Designing a minibinder against Thaumasiovibrio TusB

The surface covered by this binder lies on TusB, a sulfurtransferase complex subunit from Thaumasiovibrio. It includes a helix with exposed hydrophobic side chains, neighbouring strands and loops, and an acidic patch on a second helix.

Target sequence: MLHILTSSPFSSRHLETCLRYSSHEDEIILLQDAVLAALNHSESAAMLAAFKGKVYCLKEDAEARGVLDKLTQSVEIADMARFVCLTSEHSQQINWQ

Starting minibinder, 78 residues: SNASAYMNIYYAFQQFYQSILNPSGESDEEAKFMLRILIKTIESFIEYLERNDGESYDVRKIIEMLKIFKEIIEKKLQ

Backbone model:
Amino acid sequence: MLHILTSSPFSSRHLETCLRYSSHEDEIILLQDAVLAALNHSESAAMLAAFKGKVYCLKEDAEARGVLDKLTQSVEIADMARFVCLTSEHSQQINWQ
Amino acid sequence: SNASAYMNIYYAFQQFYQSILNPSGESDEEAKFMLRILIKTIESFIEYLERNDGESYDVRKIIEMLKIFKEIIEKKLQ
């Protein structure tokens, strides 16, 4: 299953709920303000590092927010092509709004 | 915002694509026909976005995603 997060960890608890109900076979992608969850030295970054599945962060959204060079090393940077592949490869997707 | 609505349309195209690849009782010929319809629908949506909101940064990202997705679908037809 692909979990899509779009909201800041400061404005919603969707990350916590997502992680609670995810399995190790699930993948997470951070879009828009959710890229702030991967900020190095943050509580949310520590939660993401403990997740057993893959965590991606969209490069373009991190760049737009000036945080691309400030992200925890435990997340993989995904470009636009990788994002499209992720959404095409997972038949089950949850958009956490 | 318009960008959020356009992203929802992208996810709808992805769900349609997934339904074509995992059919219940459909032939290969029918699946290929549906993929060609999807390609044309994506092309029309790209044209709409370029005409109506093509200068927006968020919309330019969506157009790029749609072009990449179209290429993936076209490779399935080869």
């Amino acid at each position: 299953m692909l979990h899509i997060l779009t909201s800041s960890p400061f404005s919603s608890r969707h990350l916590e709920t997502c992680l609670r109900y995810s399995s190790h076979e699930d993948e997470i992608i951070l879009l828009q303000d959710a890229v702030l969850a991967a900020l190095n030295h943050s509580e949310s970054a520590a939660m993401l590092a403990a997740f057993k599945g893959k965590v991606y962060c969209l490069k373009e959204d991190a760049e737009a927010r000036g945080v691309l060079d400030k992200l925890t090393q435990s997340v993989e940077i995904a470009d636009m092509a990788r994002f499209v592949c992720l959404t095409s490869e997972h038949s089950q997707q949850i958009n956490w709004q | 915002s318009n960008a959020s609505a356009y992203m929802n349309i992208y996810y709808a195209f992805q769900q349609f694509y997934q339904s074509i690849l995992n059919p219940s009782g459909e032939s290969d010929e029918e699946a290929k026909f549906m993929l060609r319809i999807l390609i044309k629908t994506i092309e029309s949506f790209i044209e709409y976005l370029e005409r109506n909101d093509g200068e927006s940064y968020d919309v330019r990202k969506i157009i790029e995603m749609l072009k990449i997705f179209k290429e993936i679908i076209e490779k399935k037809l080869q």

None of these binders was made or tested, so all structures and outcomes are computed predictions.

At the start, the binder's first helix placed Met7, Tyr10, Gln14 and Gln18 along target Phe83, Thr87, Ser88 and Ser91, while Tyr11 reached target Ile4 and Asn95. Its third helix laid Glu64, Met65, Ile68 and Phe69 over target Met80, Ala81, Phe83 and Val84, with Tyr57 and Lys61 facing target Glu60 and Asp61. Each trial altered the working design, meaning the best design so far, and was compared with it.

In the first trial, Gln14Leu+Ile68Phe was predicted to be far worse than the starting design. Leucine still lay against target Thr87 and Ser88 and reached Gln93, but lost glutamine's hydrogen bonds. Phe68 met the same residues as isoleucine, while binder Met7 and Tyr10 came away from target Phe83. Either change could have been responsible.

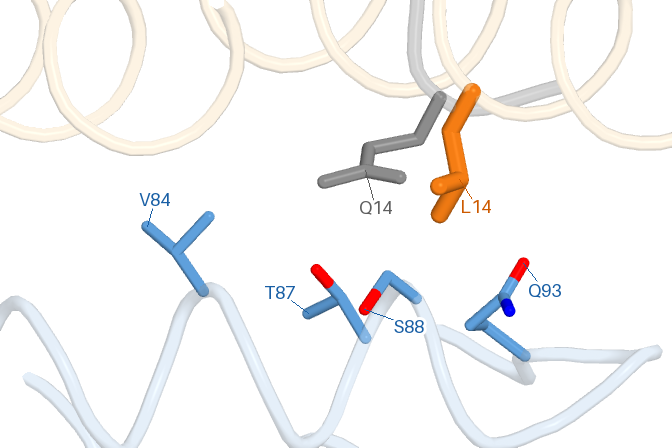
Gln14Leu is shown with the old side chain gray, the new one orange, and target Val84, Thr87, Ser88 and Gln93 blue. Dashes in these pictures mark polar contacts in a single prediction; the text counts only contacts that most of the models share.

Variant Gln18Met behaved as a severely compromised binder in the prediction. Glutamine had hydrogen-bonded to the backbone of target Ser88. Methionine instead lay among target Ile4, Leu31, Phe83 and Asn95, with the binder docked differently, perhaps because a polar anchor had been exchanged for a greasy side chain.

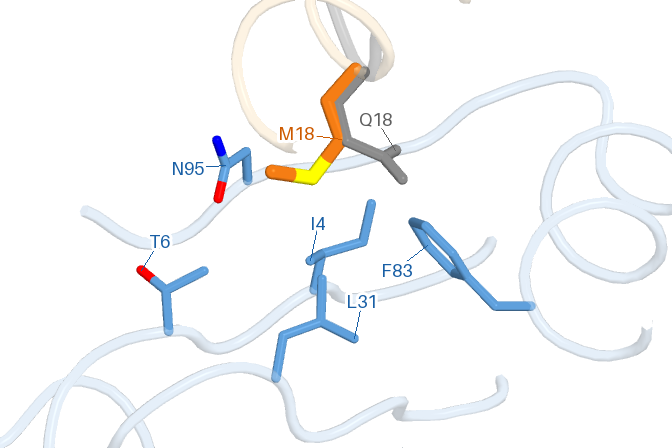
Gln18Met appears with target Ile4, Leu31, Phe83 and Asn95, the old binder laid onto the new pose.

Predicted binding by the Ile72Leu variant surpassed that of the working design, and the change was carried forward. Isoleucine, on the third helix, had only grazed target Val84, Cys85 and Ser88, and leucine only grazed Val84 and Ser88. Binder Lys61 settled against target Asp61, while binder Met65 left target Val84. These small shifts do not clearly explain the gain.

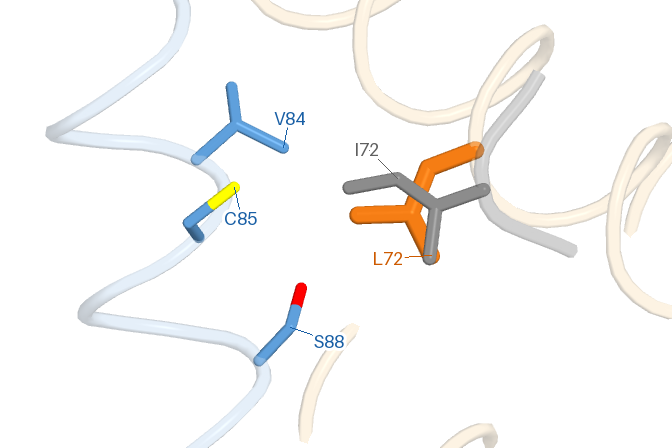
Ile72Leu is shown beside target Val84, Cys85 and Ser88.

For Asn8Ser+Lys61Leu+Phe69Gln+Leu72Arg, the expected strength of binding shrank sharply. The binder could not be placed reliably, leaving its new contacts unknown. The changes removed both the lysine that formed a salt bridge with target Asp61 and the ring covering target Val84, but their effects cannot be separated from those at peripheral positions 8 and 72.

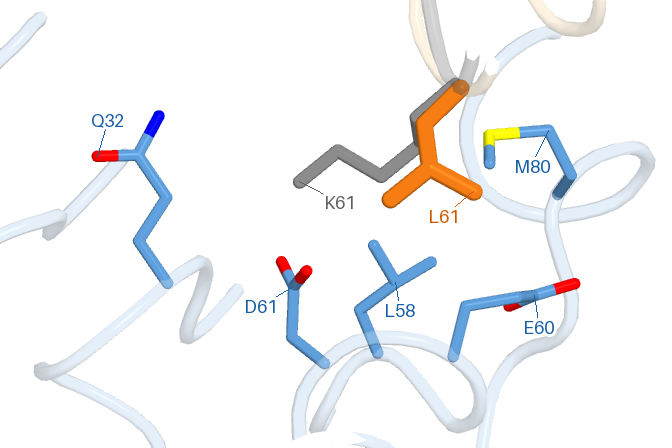
Lys61Leu is overlaid on the earlier pose near target Glu60, Asp61 and Met80.

Against the working design, Gln18Arg was computed to be about equivalent and was not kept. Arginine preserved the hydrogen bonds that glutamine now made to the backbone of target Thr87 and His90, and rested on Ser88 instead of Ser91. Both side chains can donate to backbone carbonyls, which may explain the tolerance.

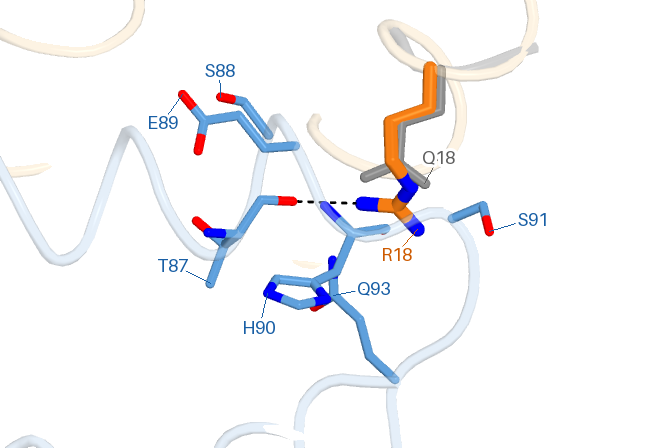
Gln18Arg is shown with target Thr87, Ser88, His90 and Ser91.

Variant Phe69Asp was modelled as a much poorer binder. Phenylalanine had covered target Val84, whereas the aspartate variant had no dependable placement. Burying a charge against valine costs hydration without supplying a partner, a likely reason for the loss.

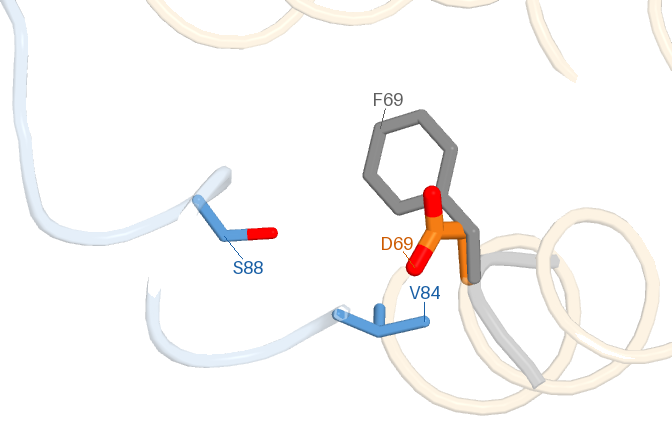
Phe69Asp is overlaid on the earlier pose near target Val84 and Ser88.

Predicted binding by Tyr17Lys trailed far behind that of the working design. This first-helix tyrosine had only brushed target Ser88, yet with lysine the arrangement of the complex became uncertain. The contacts do not explain this, though the ring may have supported the binder's own fold.

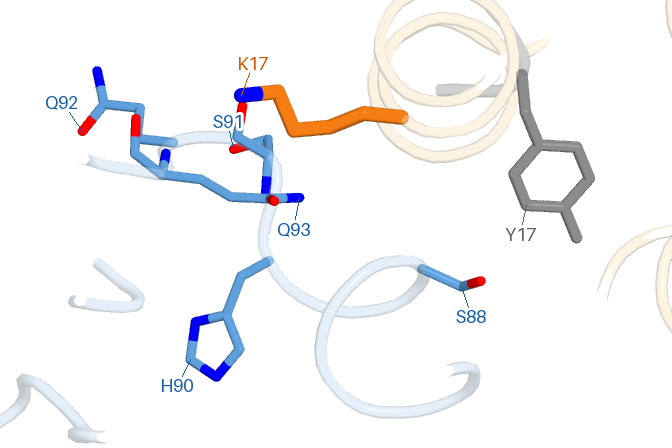
Tyr17Lys is overlaid on the earlier pose near target Ser88, His90 and Ser91.

For Met7Arg+Tyr10Trp+Met65Glu+Ile68Leu, computed binding weakened greatly. No trustworthy complex emerged. Binder Met7, Tyr10 and Met65 had all touched target Phe83, so the changes put two charged residues at a hydrophobic site and removed the tyrosine that hydrogen-bonded to target Thr87. Any of these, or the reshaping at position 68, could have hurt.

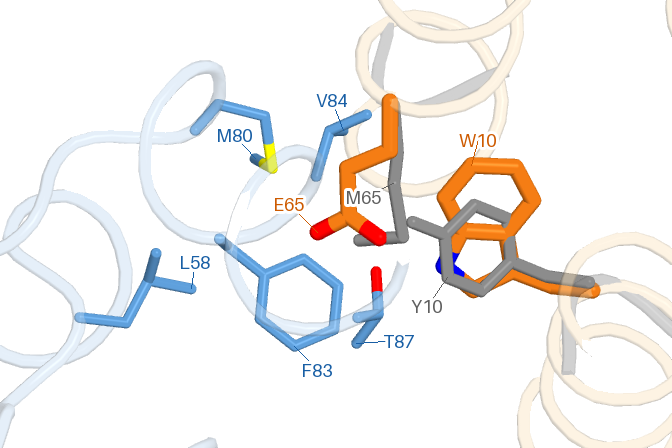
Tyr10Trp and Met65Glu are overlaid on the earlier pose near target Met80, Phe83 and Thr87.

Compared with the working design, Phe69Leu was predicted to be far worse. Leucine still touched target Val84, and binder Gln14 even gained a hydrogen bond to that residue's backbone. The contacts leave the loss unexplained, but being hydrophobic was evidently not enough at position 69 in this design.

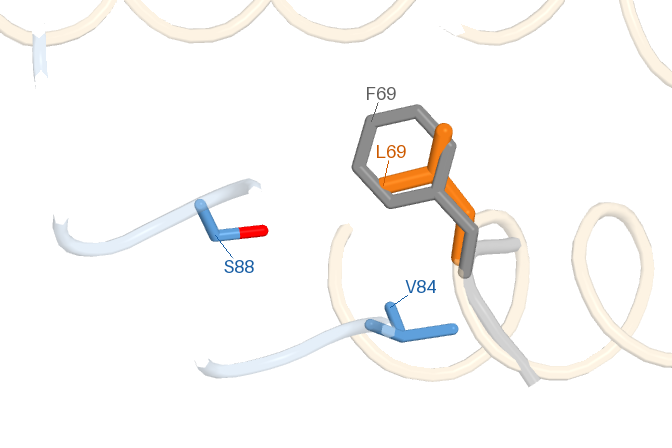
Phe69Leu is shown beside target Val84 and Ser88.

Variant Met7Tyr+Met65Leu behaved as a weaker binder in the modelling. Met7 had rested on target Phe83, whereas tyrosine only skimmed Phe83 and Gln32. Leu65 kept target Met80 and Phe83 and added Val84, and binder Tyr11 also reached Phe83. Looser packing at position 7 may have outweighed these additions, although neither change was tried alone.

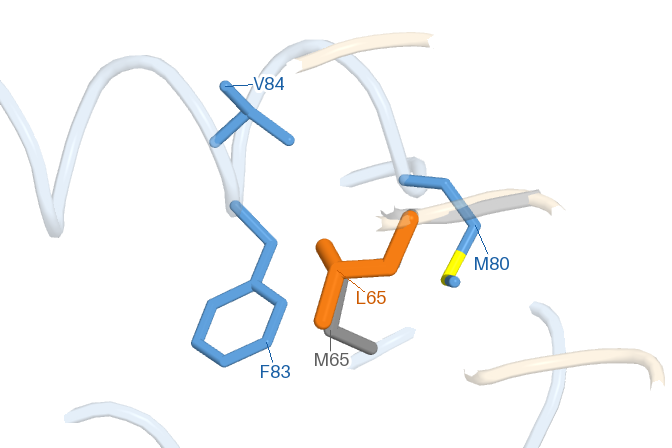
Met65Leu is shown with target Met80, Phe83 and Val84.

Expected binding by Tyr57Met+Ile68Phe fell far short of the working design's. Tyr57 had hydrogen-bonded to target Asp61 and the backbone of Glu60 while leaning on Ala64, but methionine held no lasting contact. Phe68 again kept isoleucine's partners. Losing the tyrosine is a plausible cause, though Ile68Phe had also been part of the first trial's decline.

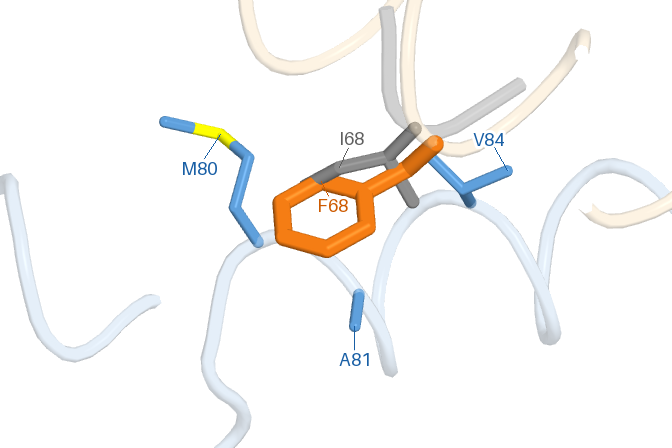
Ile68Phe is shown with target Met80, Ala81 and Val84.

For Gln18Leu+Tyr57Gln+Glu64Tyr+Ile68Phe, predicted binding strength dropped steeply. Where the binder would sit was unclear. The variant replaced Gln18 and Tyr57, which had hydrogen-bonded to separate stretches of target backbone, and enlarged two side chains over target Met80. Lost anchoring and crowding are both possible explanations.

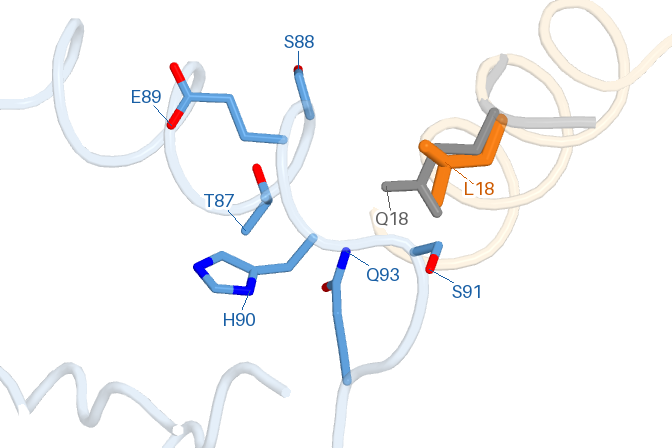
Gln18Leu is overlaid on the earlier pose near target Thr87, His90 and Ser91.

Relative to the working design, Glu64Lys+Met65Phe was computed to be far worse. Lys64 turned a like-charge encounter with target Glu60 into a salt bridge, and Phe65 added target Val84. However, binder Met7 shifted from target Phe83 to Thr6 and Leu31, and binder Tyr10 lost its hold on target Thr87. The bulkier ring may have displaced the first helix, so an attractive local contact needs weighing against the whole interface.

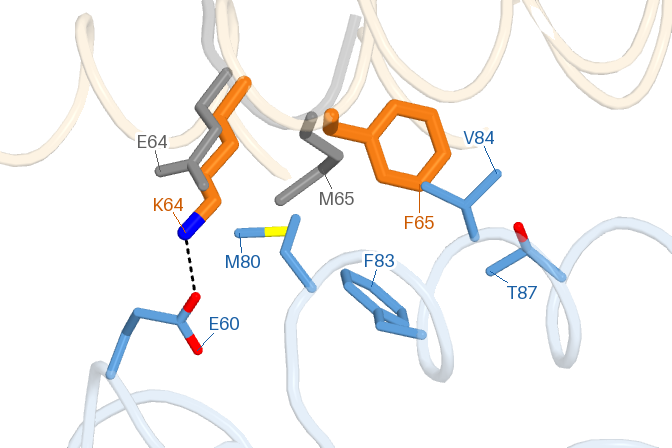
Met65Phe and Glu64Lys are shown with target Glu60, Met80, Phe83 and Val84.

Variant Ser4Asn+Met65Ala behaved as an improved binder in the prediction and became the working design. Ser4 had made no persistent contact, and asparagine just reached target Gln32. Ala65 gave up target Met80 but still touched Phe83. A small residue here may let the surfaces fit more easily, consistent with the poorer variants carrying glutamate, leucine or phenylalanine, but no trial isolated this position.

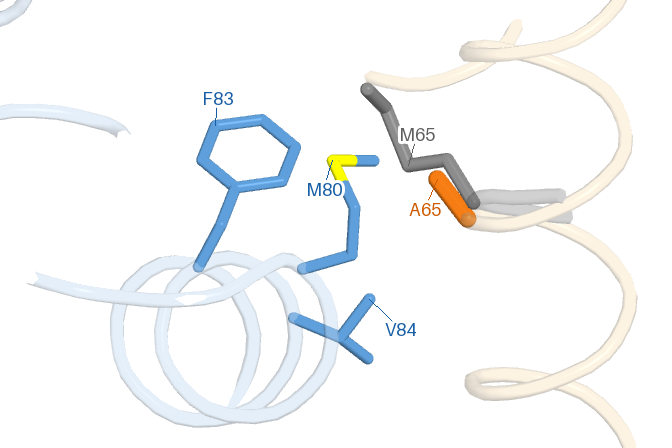
Met65Ala is shown with target Met80, Phe83 and Val84.

Modelled binding by Tyr11Leu+Gln14Val+Asp58Asn+Lys61Met exceeded that of the working design, and all four changes were kept. Leu11 retained target Ile4 and added Thr87 and Gln93. Val14 stayed against target Thr87 without glutamine's hydrogen bonds. Asn58 met target Gln32, where aspartate had lacked a steady partner, and Met61 traded the salt bridge with target Asp61 for packing against Glu60.

Along the first helix, binder Asn4, Asn8 and Gln15 gained hydrogen bonds to target Thr6, Asn95 and the backbone of Ser91, respectively. Smaller side chains at 11 and 14 may have let this helix sit closer, but the credit belongs to the set.

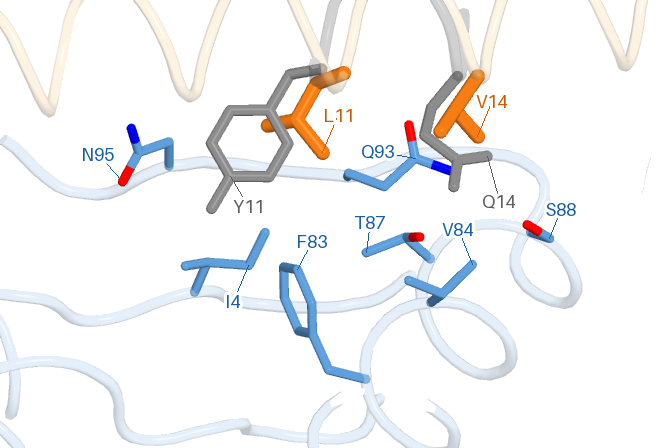
Tyr11Leu and Gln14Val are shown with target Ile4, Thr87, Ser88 and Gln93.

For Leu11Gln+Gln18Leu+Asn58Tyr+Ile68Leu, the computed strength of binding shrank greatly. The binder took up another position. Gln11 left target Ile4, Thr87 and Gln93 for Gln32 and Arg65, and Leu18 exchanged backbone hydrogen bonds for packing against target Ile4 and Phe83. Tyr58 had no stable partner, and Leu68 hardly reached target Met80. The shift recalled Gln18Met, although here any of four changes could have driven it.

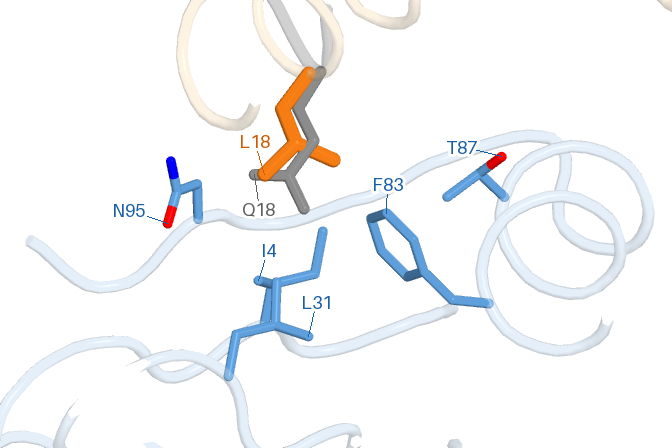
Gln18Leu appears with target Ile4, Leu31 and Phe83, the old binder laid onto the new pose.

Set against the working design, Glu64Leu+Phe69Leu was predicted to be roughly equivalent and was not adopted. Leu64 stayed on target Met80 and Leu69 on target Val84, while binder Met61 and Ala65 also reached Met80. Phe69Leu alone had been very costly, so either Leu64 compensated or the intervening changes had made the ring less important.

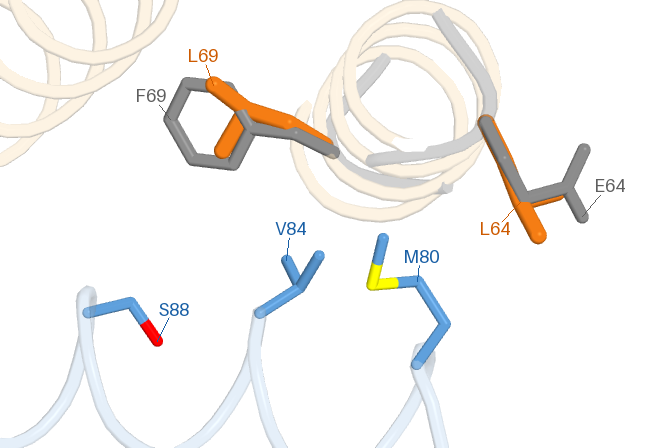
Glu64Leu and Phe69Leu are shown with target Met80, Val84 and Ser88.

Variant Gln18Ile+Leu72Met was modelled as about equal to the working design, which was retained. Ile18 lost the hydrogen bonds to the backbone of target Ser88 and His90 and leaned on Ser91, while Met72 only brushed target Ser88. Those bonds appeared dispensable here, perhaps because the first helix had acquired others.

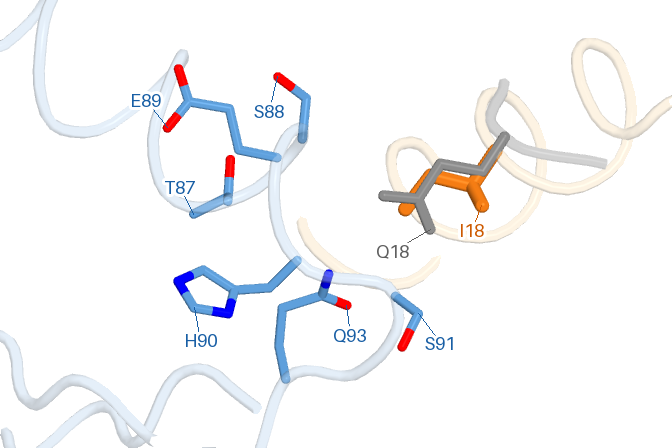
Gln18Ile is shown with target Ser88, His90 and Ser91.

Predicted binding by Ala3Val+Gln18Ile resembled that of the working design, and neither change was kept. Val3, like alanine, scarcely met target Gln32. Ile18 again swapped backbone hydrogen bonds for contact with target Ser91, and binder Asn4 lost its bond to target Thr6 without an evident net cost.

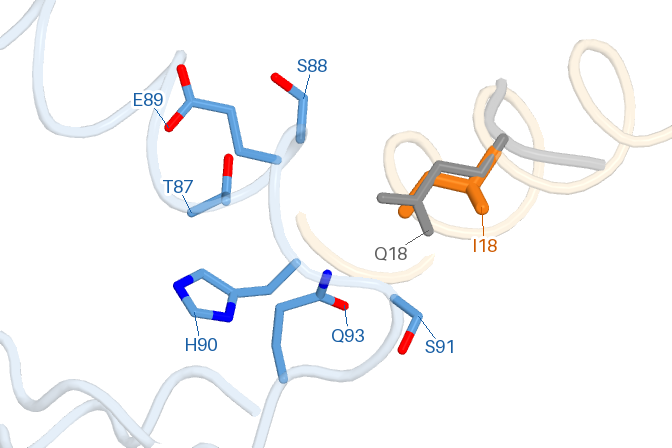
Gln18Ile is shown beside target residues Thr87 through Ser91 and Gln93.

The best design overall carried Ser4Asn+Tyr11Leu+Gln14Val+Asp58Asn+Lys61Met+Met65Ala+Ile72Leu. It was predicted to bind far better than the start, with a confidently modelled interface.

Final sequence: SNANAYMNIYLAFVQFYQSILNPSGESDEEAKFMLRILIKTIESFIEYLERNDGESYNVRMIIEALKIFKELIEKKLQ

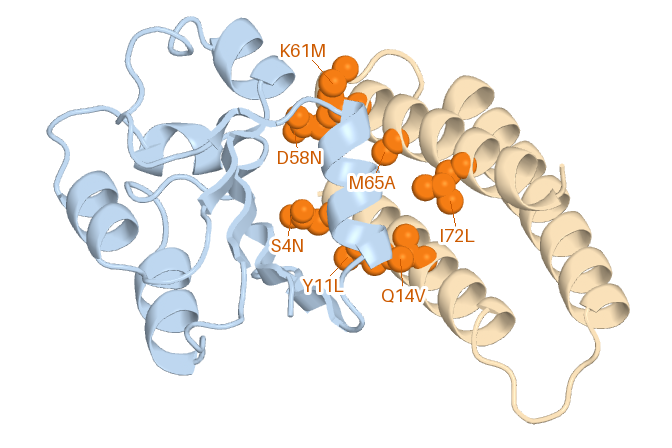
The whole final complex is shown with the target pale blue, the binder pale orange, and side chains that differ from the start as orange spheres.

The predictions favor a binder that covers target Met80, Ala81, Phe83 and Val84 with well-fitted hydrophobic side chains: Met7, Tyr10, Ile68 and Phe69, together with a small Ala65 and, at the edge, Leu72. Compact Leu11 and Val14 against target Thr87, and neutral Asn58 and Met61, were favored as a group. Around this core, the predictions favor hydrogen bonds from binder Tyr57 to the acidic patch, from Tyr10 to target Thr87, and from Asn4, Asn8 and Gln15 to the target's strands and loops. Binder position 18 accepted glutamine or arginine and, in the final design, isoleucine.

The predictions argue against charge at binder position 69, lysine in place of Tyr17, and methionine at 18, and they tolerated leucine at 69 in only one setting. On the weaker evidence of combined changes, they also disfavor leucine at 18, charged or aromatic residues at 7 and 65, and replacing Tyr57 or Ile68.